Q: What surface of the target does the binder cover? The target is a DUF952 domain-containing protein from Anaerolinea, and the binder is an antibody Fv.

Target: MILFHILTASDWERARVEGTYRPESLNHEGFIHFSMRDQLLRVANTLFQGKRDLVVIEVESALLQAPLHLEPPLEGGRELFPHLYGALNLDAVRAVGRLSPEGDGAFVRFPDLHPISTHG

Starting design: VH: QVQLVQSGAEVAKPGTSVKLSCKASGYNINIGAMQWVKQRPGQGLEWIGTIETYYGKTGYAQKFQGKATLTADKSSKTVYMHLSSLASEDSAVYYCARLALPPSSGFDYWGQGTSVTVSS VL: DIVMTQSHLSMSTSLGDPVSITCKASQDVYDFVAWYQQKPGQSPRRLIYSASNRDIGVPDRFTGSGAGTDFTFTISSVQAEDLAVYYCQQLFDGPRTFGGGTKLEIK

The predicted pose of the binder on its target:
């Protein structure tokens, strides 16, 4: 299963240097938020509107070391999202691309993703 | 050890409001979500809603929208439920319960319950 | 909302006999079902999670089974302390709904 995650470019660079990715959501919610392809832009517009320093990473779920659960948000709802219960091992990351808003701050185009060599 | 301690019994007049509390100890309250459940005398369990405690995000069963309002105070490790416009059908025991992680495992710890009696 | 239906409001049984309580979901909930016991005057207690896993400290006589829409909670040999109401709950979507409960009566 192919998953997507939005993060800042600086957080992605830090993760590559450290060899693992541990966002604040692990401390606050207990998991890392992921999106299916058809959820990505809605998430970007809901949580990241107008932000210009973002990247999207493409992750192969079969390569994840931590448990992955498809479940609703903690605040409820009917839509299910992938949640990773632990750190992201970087050898599961297949591609990265810049996520940029339009002039009005909206995200309307799925990002162009480029394969990467993992270090980790 | 995890403990959920709820506030004491309430007796209230119709048309008034009440604020119930649920204090958590023995775990990091900043992780996960707290649930509220209603049980009328001799009747079953009704899910009221959920609050994700770090960001304060909430979700409610449709029946309880406008009736119940959930808030959290991270510094006192307490979640609150405000019940408005009390009527006789609001007479019940109200439980708080912790959502397990992952949420598919259900509610792993329950408070002792708070009795609310609405009498005219 | 997903409706969880427990077809029996109450069941009467003798000490030492087996009993099974059923729960039907209005749609596929996979194995995302928990079972709770509520003894008279007490808070609910989780006994089973993920349809078939016993919680810590739950005796072996309590078992759960099922997936999809049909779930069963079984007590293999009913004890006096098992007098309670038993609830199923689905955890598949965000409105985390309960079944109506099945009261186990002994004697």
């Amino acid at each position: 299963m192919i998953l997507f995650h939005i993060l800042t470019a600086s957080d992605w660079e830090r993760a590559r240097v450290e060899g693992t990715y541990r966002p604040e959501s692990l401390n606050h919610e207990g998991f890392i938020h992921f999106s299916m392809r058809d959820q990505l832009l809605r998430v970007a517009n809901t949580l990241f509107q107008g932000k210009r320093d973002l990247v999207v990473i493409e992750v192969e779920s079969a390569l994840l070391q931590a448990p992955l659960h498809l479940e609703p948000p903690l605040e409820g709802g009917r839509e299910l999202f992938p949640h990773l219960y632990g750190a992201l091992n970087l050898d599961a990351v297949r591609a990265v691309g810049r996520l940029s808003p339009e002039g009005d701050g909206a995200f309307v185009r799925f990002p162009d993703l480029h394969p990467i060599s993992t270090h980790g | 050890q995890v403990q959920l301690v709820q506030s004491g019994a309430e007796v209230a007049k119709p048309g008034t409001s009440v604020k119930l509390s649920c204090k958590a100890s023995g775990y990091n309250i900043n992780i996960g979500a707290m649930q509220w459940v209603k049980q009328r005398p001799g009747q079953g369990l009704e899910w009221i809603g959920t609050i994700e405690t770090y960001y304060g995000k909430t979700g409610y069963a449709q029946k309880f929208q406008g009736k119940a309002t959930l808030t959290a105070d991270k510094s006192s490790k307490t979640v609150y439920m405000h019940l408005s416009s009390l009527a006789s059908e609001d007479s019940a025991v109200y439980y708080c319960a912790r959502l397990a992680l992952p949420p598919s495992s259900g509610f792993d710890y329950w408070g002792q319950g708070t009795s609310v009696t609405v009498s005219s | 909302d997903i409706v969880m239906t427990q077809s029996h409001l109450s069941m009467s049984t003798s000490l030492g006999d087996p009993v099974s309580i059923t729960c039907k979901a209005s749609q596929d909930v996979y194995d995302f079902v928990a079972w709770y016991q509520q003894k008279p005057g007490q808070s609910p207690r989780r006994l089973i999670y993920s349809a078939s896993n016993r919680d810590i400290g739950v005796p072996d006589r309590f078992t759960g089974s099922g997936a999809g829409t049909d779930f069963t909670f079984t007590i293999s040999s009913v004890q006096a302390e098992d007098l309670a109401v038993y609830y199923c709950q689905q955890l598949f979507d965000g409105p985390r709904t309960f079944g109506g409960g099945t009261k186990l009566e002994i004697k």

A: It covers a short helical patch at Asn27 to Glu29, a strand and loop running from His69 to Leu80, and nearby Tyr85. All structures and binding outcomes here are computed, not measured. Binder residues carry H: or L: for the heavy or light chain, target residues have no prefix, and numbering is sequential along each chain.

Q: Good or bad for binding: lysine in place of H:Pro103?

A: Bad, by prediction, so the starting design remains the incumbent. The proline, in CDR-H3, rests against Glu71. The lysine candidate cannot be placed reliably, so its contacts offer no explanation.

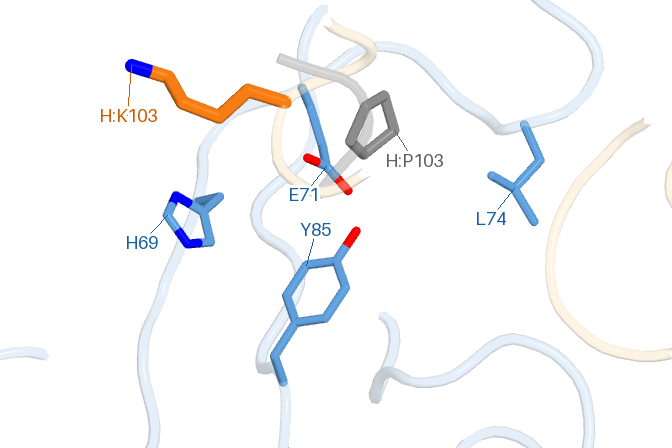
Lysine in place of H:Pro103 near Glu71 and Leu74, with the old side chain gray, the new one orange and target residues blue. Only one of the repeated predictions is pictured each time, with dashes for its possible hydrogen bonds; the text goes by what most predictions agree on, which may be fewer bonds.

Q: Would a candidate with arginine in place of H:Glu52, proline in place of H:Thr53 and isoleucine in place of L:Gly94 beat the incumbent?

A: Most likely, yes, and it becomes the incumbent. In CDR-H2, H:Glu52 sits near the like-charged Glu29, whereas arginine forms salt bridges with Glu29 and Glu75. H:53 has no stable contact either way. L:Ile94 trades a backbone hydrogen bond with Gly77 for packing against Glu75 and Gly76. Elsewhere, H:Tyr55 gains a hydrogen bond to Glu29 and L:Gln27 to Arg78, while H:Thr50 lets go of Leu74 and Glu75. The charge reversal plausibly helps, but no substitution is isolated.

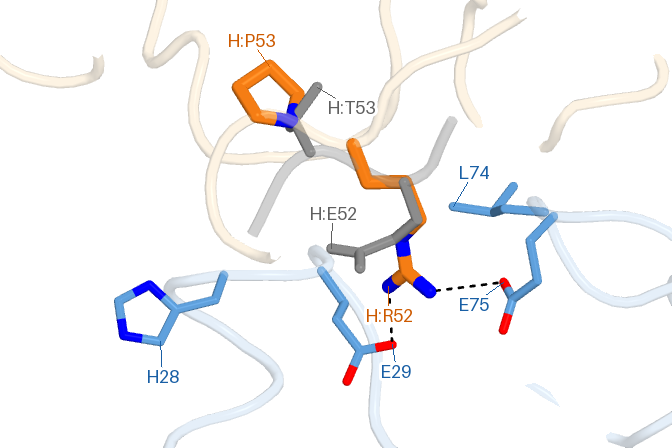
Arginine in place of H:Glu52 and proline in place of H:Thr53, with Glu29, Leu74 and Glu75.

Q: On this background, is lysine in place of H:Pro103 an improvement?

A: No, predicted binding is neither better nor worse, and proline stays. Lysine exchanges packing against Glu71 and Leu74 for contact with His69 and a backbone hydrogen bond to Glu71. L:Phe32 gains Leu80, but H:Ile31 loses Asn27 and L:Ile94 loses Glu75, so the changes may cancel.

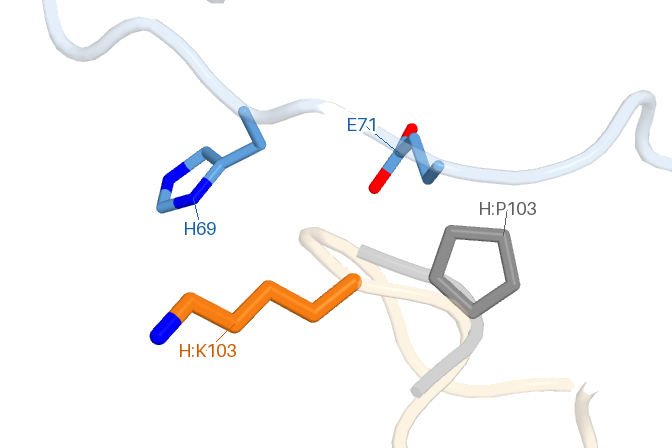
Lysine in place of H:Pro103 beside His69 and Glu71, with the old binder laid onto the new pose.

Q: Is tyrosine in place of L:Arg96 good or bad for binding?

A: Good, according to the prediction, and it is kept. The arginine, in CDR-L3, hydrogen-bonds to the Leu74 backbone, while tyrosine only grazes that residue. H:Arg52 also loses its packing against Glu29, and H:Lys57 its salt bridge with Glu75. The contacts do not explain the gain.

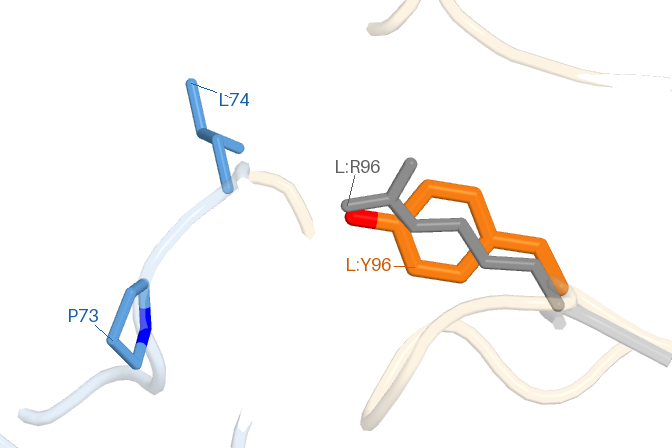
Tyrosine in place of L:Arg96, with Pro73 and Leu74.

Q: If it were built now, would a candidate with lysine in place of H:Pro103 beat the incumbent?

A: Most likely, yes, and it takes over. Lysine keeps proline's contact with Leu74, bonds through its backbone to Glu71 and hydrogen-bonds to the Pro73 backbone. H:Asn28 and L:Tyr96 gain hydrogen bonds to the backbones of Asn27 and Leu74 respectively, and H:Lys57 regains its salt bridge. Only L:Tyr96 distinguishes this from the previous lysine candidate, which suggests that the lysine's value depends on it.

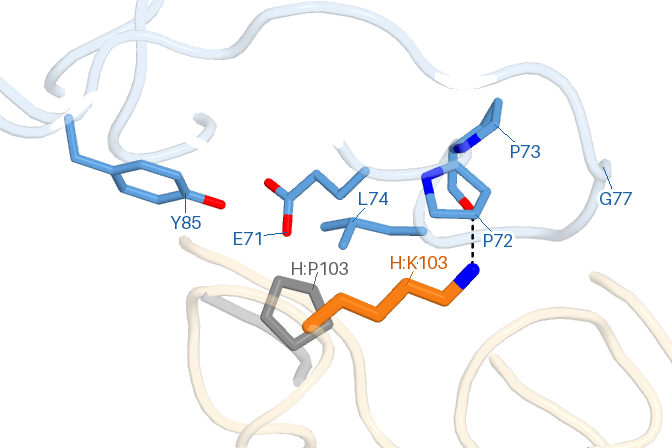
Lysine in place of H:Pro103, with Glu71, Pro73 and Leu74.

Q: Does leucine in place of L:Phe32 improve binding?

A: No, it is a predicted regression and is dropped. The ring, in CDR-L1, lies against Glu71 and Pro72, whereas leucine hardly reaches Pro72. The smaller side chain probably covers this surface less well.

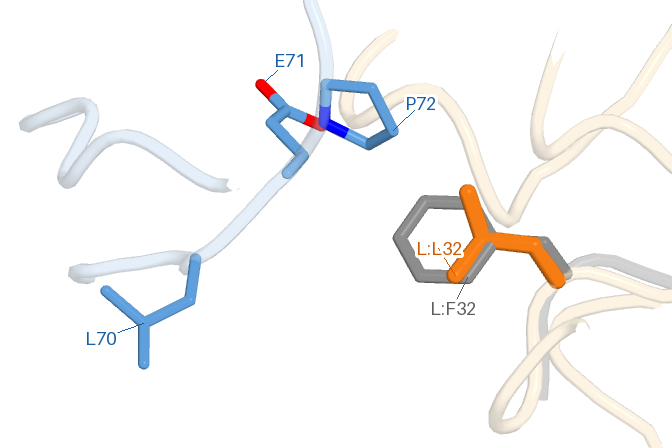
Leucine in place of L:Phe32, with Leu70, Glu71 and Pro72.

Q: Good or bad: tryptophan in place of H:Tyr55?

A: Neither, as modelled, so tyrosine stays. Tyrosine touches and hydrogen-bonds to Glu29, while tryptophan leans on His28. That contact may offset the losses, which include the H:Asn28 hydrogen bond and some packing against Glu75.

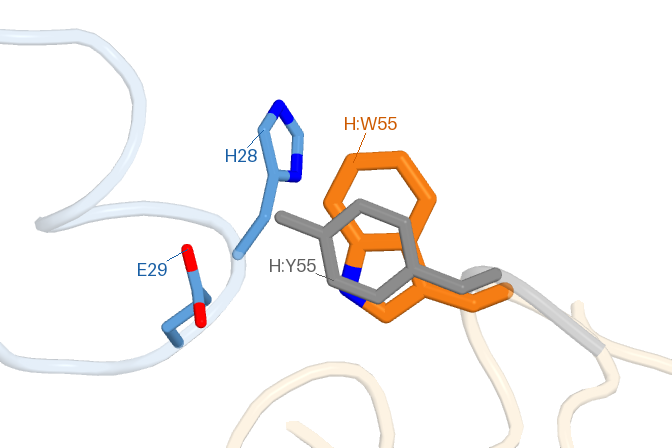
Tryptophan in place of H:Tyr55, with His28 and Glu29.

Q: Would aspartate in place of H:Asn28, asparagine in place of H:Tyr55 and valine in place of H:Lys103 together beat the incumbent?

A: Probably not; the candidate is predicted to fall far short and is discarded. H:Asp28 loses the bond to Asn27, and H:Asn55 loses Glu29. Valine still meets Glu71 and Leu74, but its side chain cannot hydrogen-bond to Pro73. H:Leu101 and L:Tyr96 also release Leu74. The blame cannot be assigned to any single substitution.

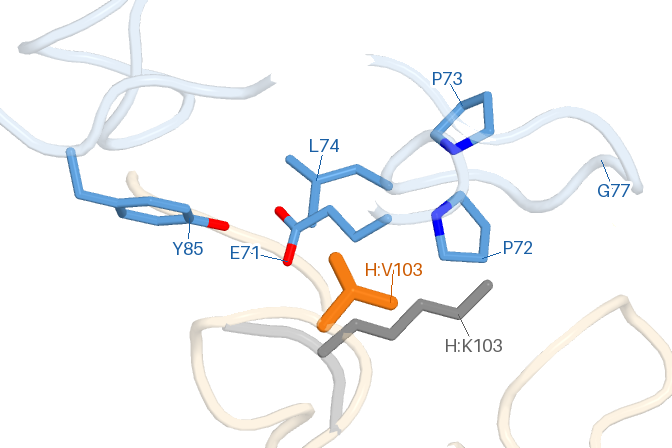
Valine in place of H:Lys103, with Glu71, Pro73 and Leu74.

Q: Does proline in place of H:Ala33 represent an improvement?

A: Yes, a predicted improvement, giving a new incumbent. Alanine, in CDR-H1, makes no lasting contact, while proline settles against Leu74. Its nonpolar ring probably helps enclose that leucine.

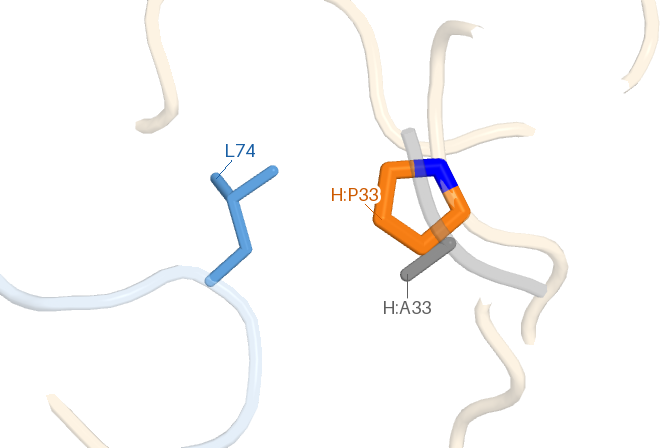
Proline in place of H:Ala33, with Leu74.

Q: Good or bad for binding: tyrosine in place of H:Gly32?

A: Neither, by prediction, and glycine stays. Neither residue engages the target consistently, so the added ring seems to have nothing to bind.

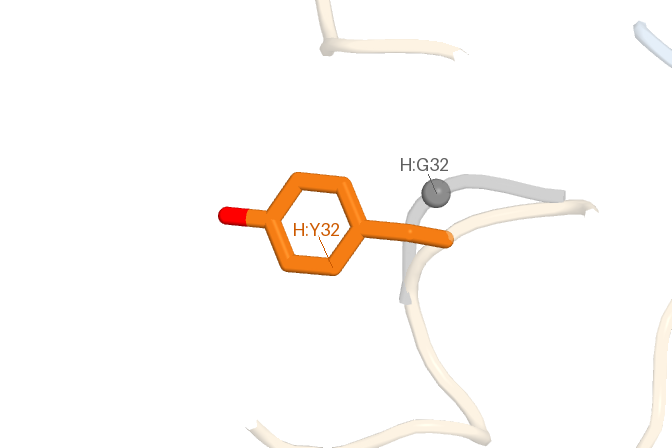
Tyrosine in place of H:Gly32, with no target residue close enough to draw.

Q: Would isoleucine in place of L:Phe92 beat the incumbent?

A: Probably not; it is expected to fall short, so phenylalanine stays. The ring, in CDR-L3, spans Pro72 and Arg78, but isoleucine holds only Pro72. A flat aromatic face probably suits the arginine better.

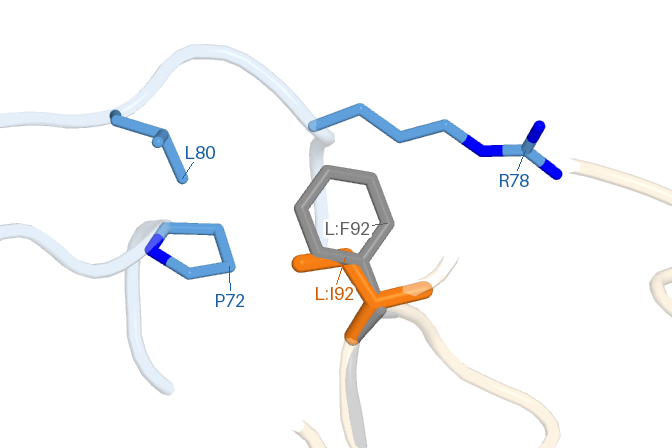
Isoleucine in place of L:Phe92, with Pro72, Arg78 and Leu80.

Q: Is aspartate in place of H:Tyr55 an improvement?

A: No, computed binding is about the same, and the incumbent stands. Tyrosine now only rests against Glu29, and aspartate gives that up, apparently at little cost.

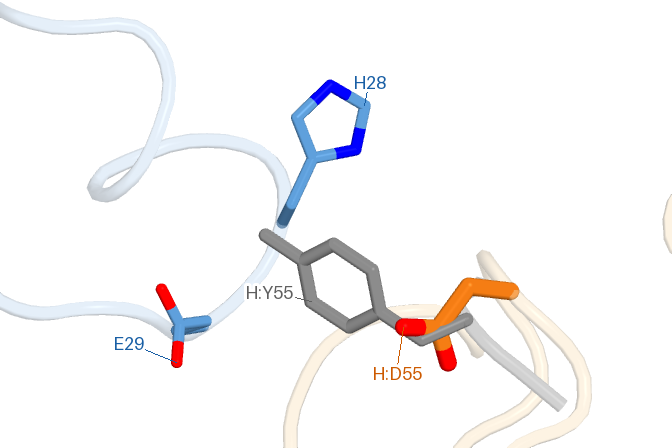
Aspartate in place of H:Tyr55, with His28 and Glu29.

Q: Is glutamate in place of L:Gln27 good or bad?

A: Neither, as predicted, so glutamine stays. Its hydrogen bond to Arg78 becomes a salt bridge. L:Asp93 already pairs with that arginine, which may leave little for another acid to add.

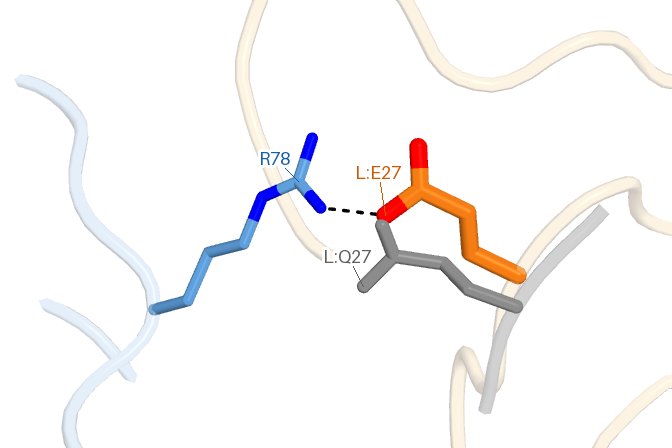
Glutamate in place of L:Gln27, with Arg78.

Q: Would a candidate with valine in place of H:Ile31 outdo the incumbent?

A: Probably not; they come out even, and isoleucine remains. It touches Asn27, Glu29 and Gly30, while the shorter valine reaches only Gly30. The extra reach appears to matter little.

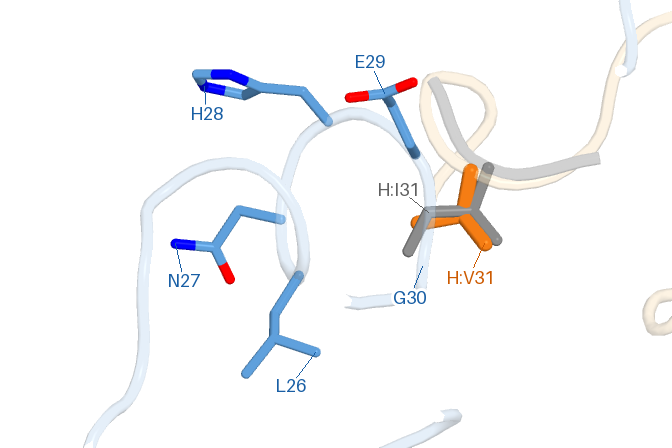
Valine in place of H:Ile31, with Asn27, Glu29 and Gly30.

Q: Does tryptophan in place of H:Lys103 improve binding?

A: No, it is a large predicted regression, and lysine stays. Tryptophan retains Glu71 and Leu74 and adds Glu29, Phe31 and Tyr85, but loses the hydrogen bond to Pro73. Despite further gains elsewhere, H:Leu101 comes off Leu74, L:Phe32 off Glu71, and L:Asp93 loses its packing against Gly77. The bulky ring may disturb the fit around the target loop.

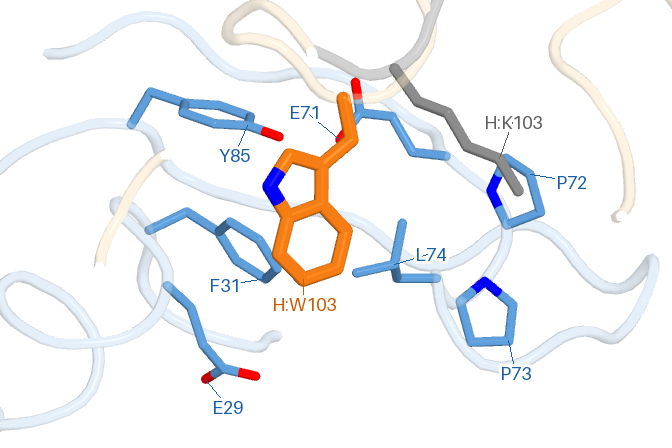
Tryptophan in place of H:Lys103, with Glu29, Phe31, Glu71, Pro73, Leu74 and Tyr85.

Q: Good or bad for binding: asparagine in place of H:Tyr55, on its own?

A: Neither, in the prediction, and the incumbent holds. Contact with Glu29 disappears without evident penalty. This hints that the earlier candidate containing H:Asn55 suffers from its other substitutions, though the background differs.

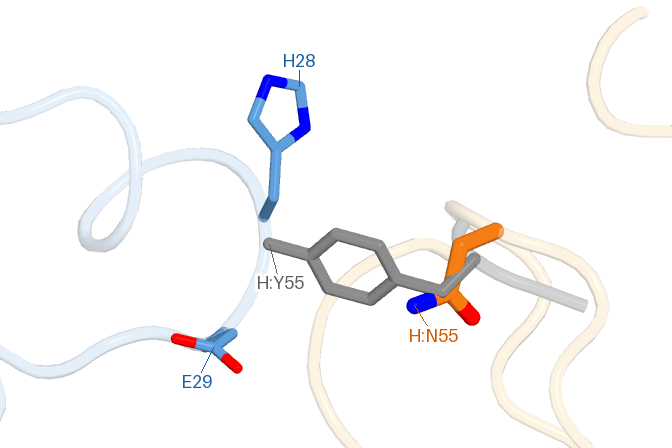
Asparagine in place of H:Tyr55, with His28 and Glu29.

Q: Which design is best overall?

A: The incumbent carrying H:Pro33, H:Arg52, H:Pro53, H:Lys103, L:Ile94 and L:Tyr96. It is predicted to bind far better than the starting design, with a confidently modelled interface.

Final design: VH: QVQLVQSGAEVAKPGTSVKLSCKASGYNINIGPMQWVKQRPGQGLEWIGTIRPYYGKTGYAQKFQGKATLTADKSSKTVYMHLSSLASEDSAVYYCARLALPKSSGFDYWGQGTSVTVSS VL: DIVMTQSHLSMSTSLGDPVSITCKASQDVYDFVAWYQQKPGQSPRRLIYSASNRDIGVPDRFTGSGAGTDFTFTISSVQAEDLAVYYCQQLFDIPYTFGGGTKLEIK

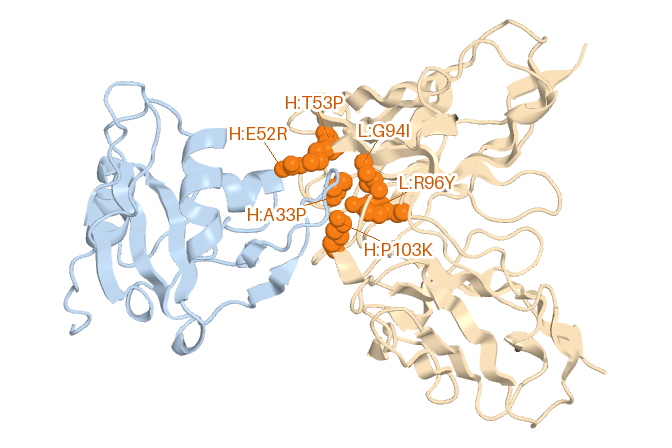
The whole final complex, with the target pale blue, the binder pale orange and side chains that differ from the start as orange spheres.

Q: What does this target want from a binder?

A: The predictions favor a close fit around Glu71 to Arg78. H:Pro33, H:Leu101 and H:Lys103 surround Leu74, while H:Lys103 and L:Tyr96 hydrogen-bond to the loop's backbone. The lysine helps only once that tyrosine is present. Aromatic rings at L:32 and L:92, against Pro72, do better than the aliphatic replacements tried.

The favored design also matches charges, with H:Arg52 between Glu29 and Glu75, H:Lys57 at Glu75 and L:Asp93 at Arg78, though none is tested alone.

The predictions argue against tryptophan at H:103 and against shedding the hydrogen bonds of H:28, H:55 and H:103 together. The single substitutions tried at H:31, H:32, H:55 and L:27 leave expected binding about where it is.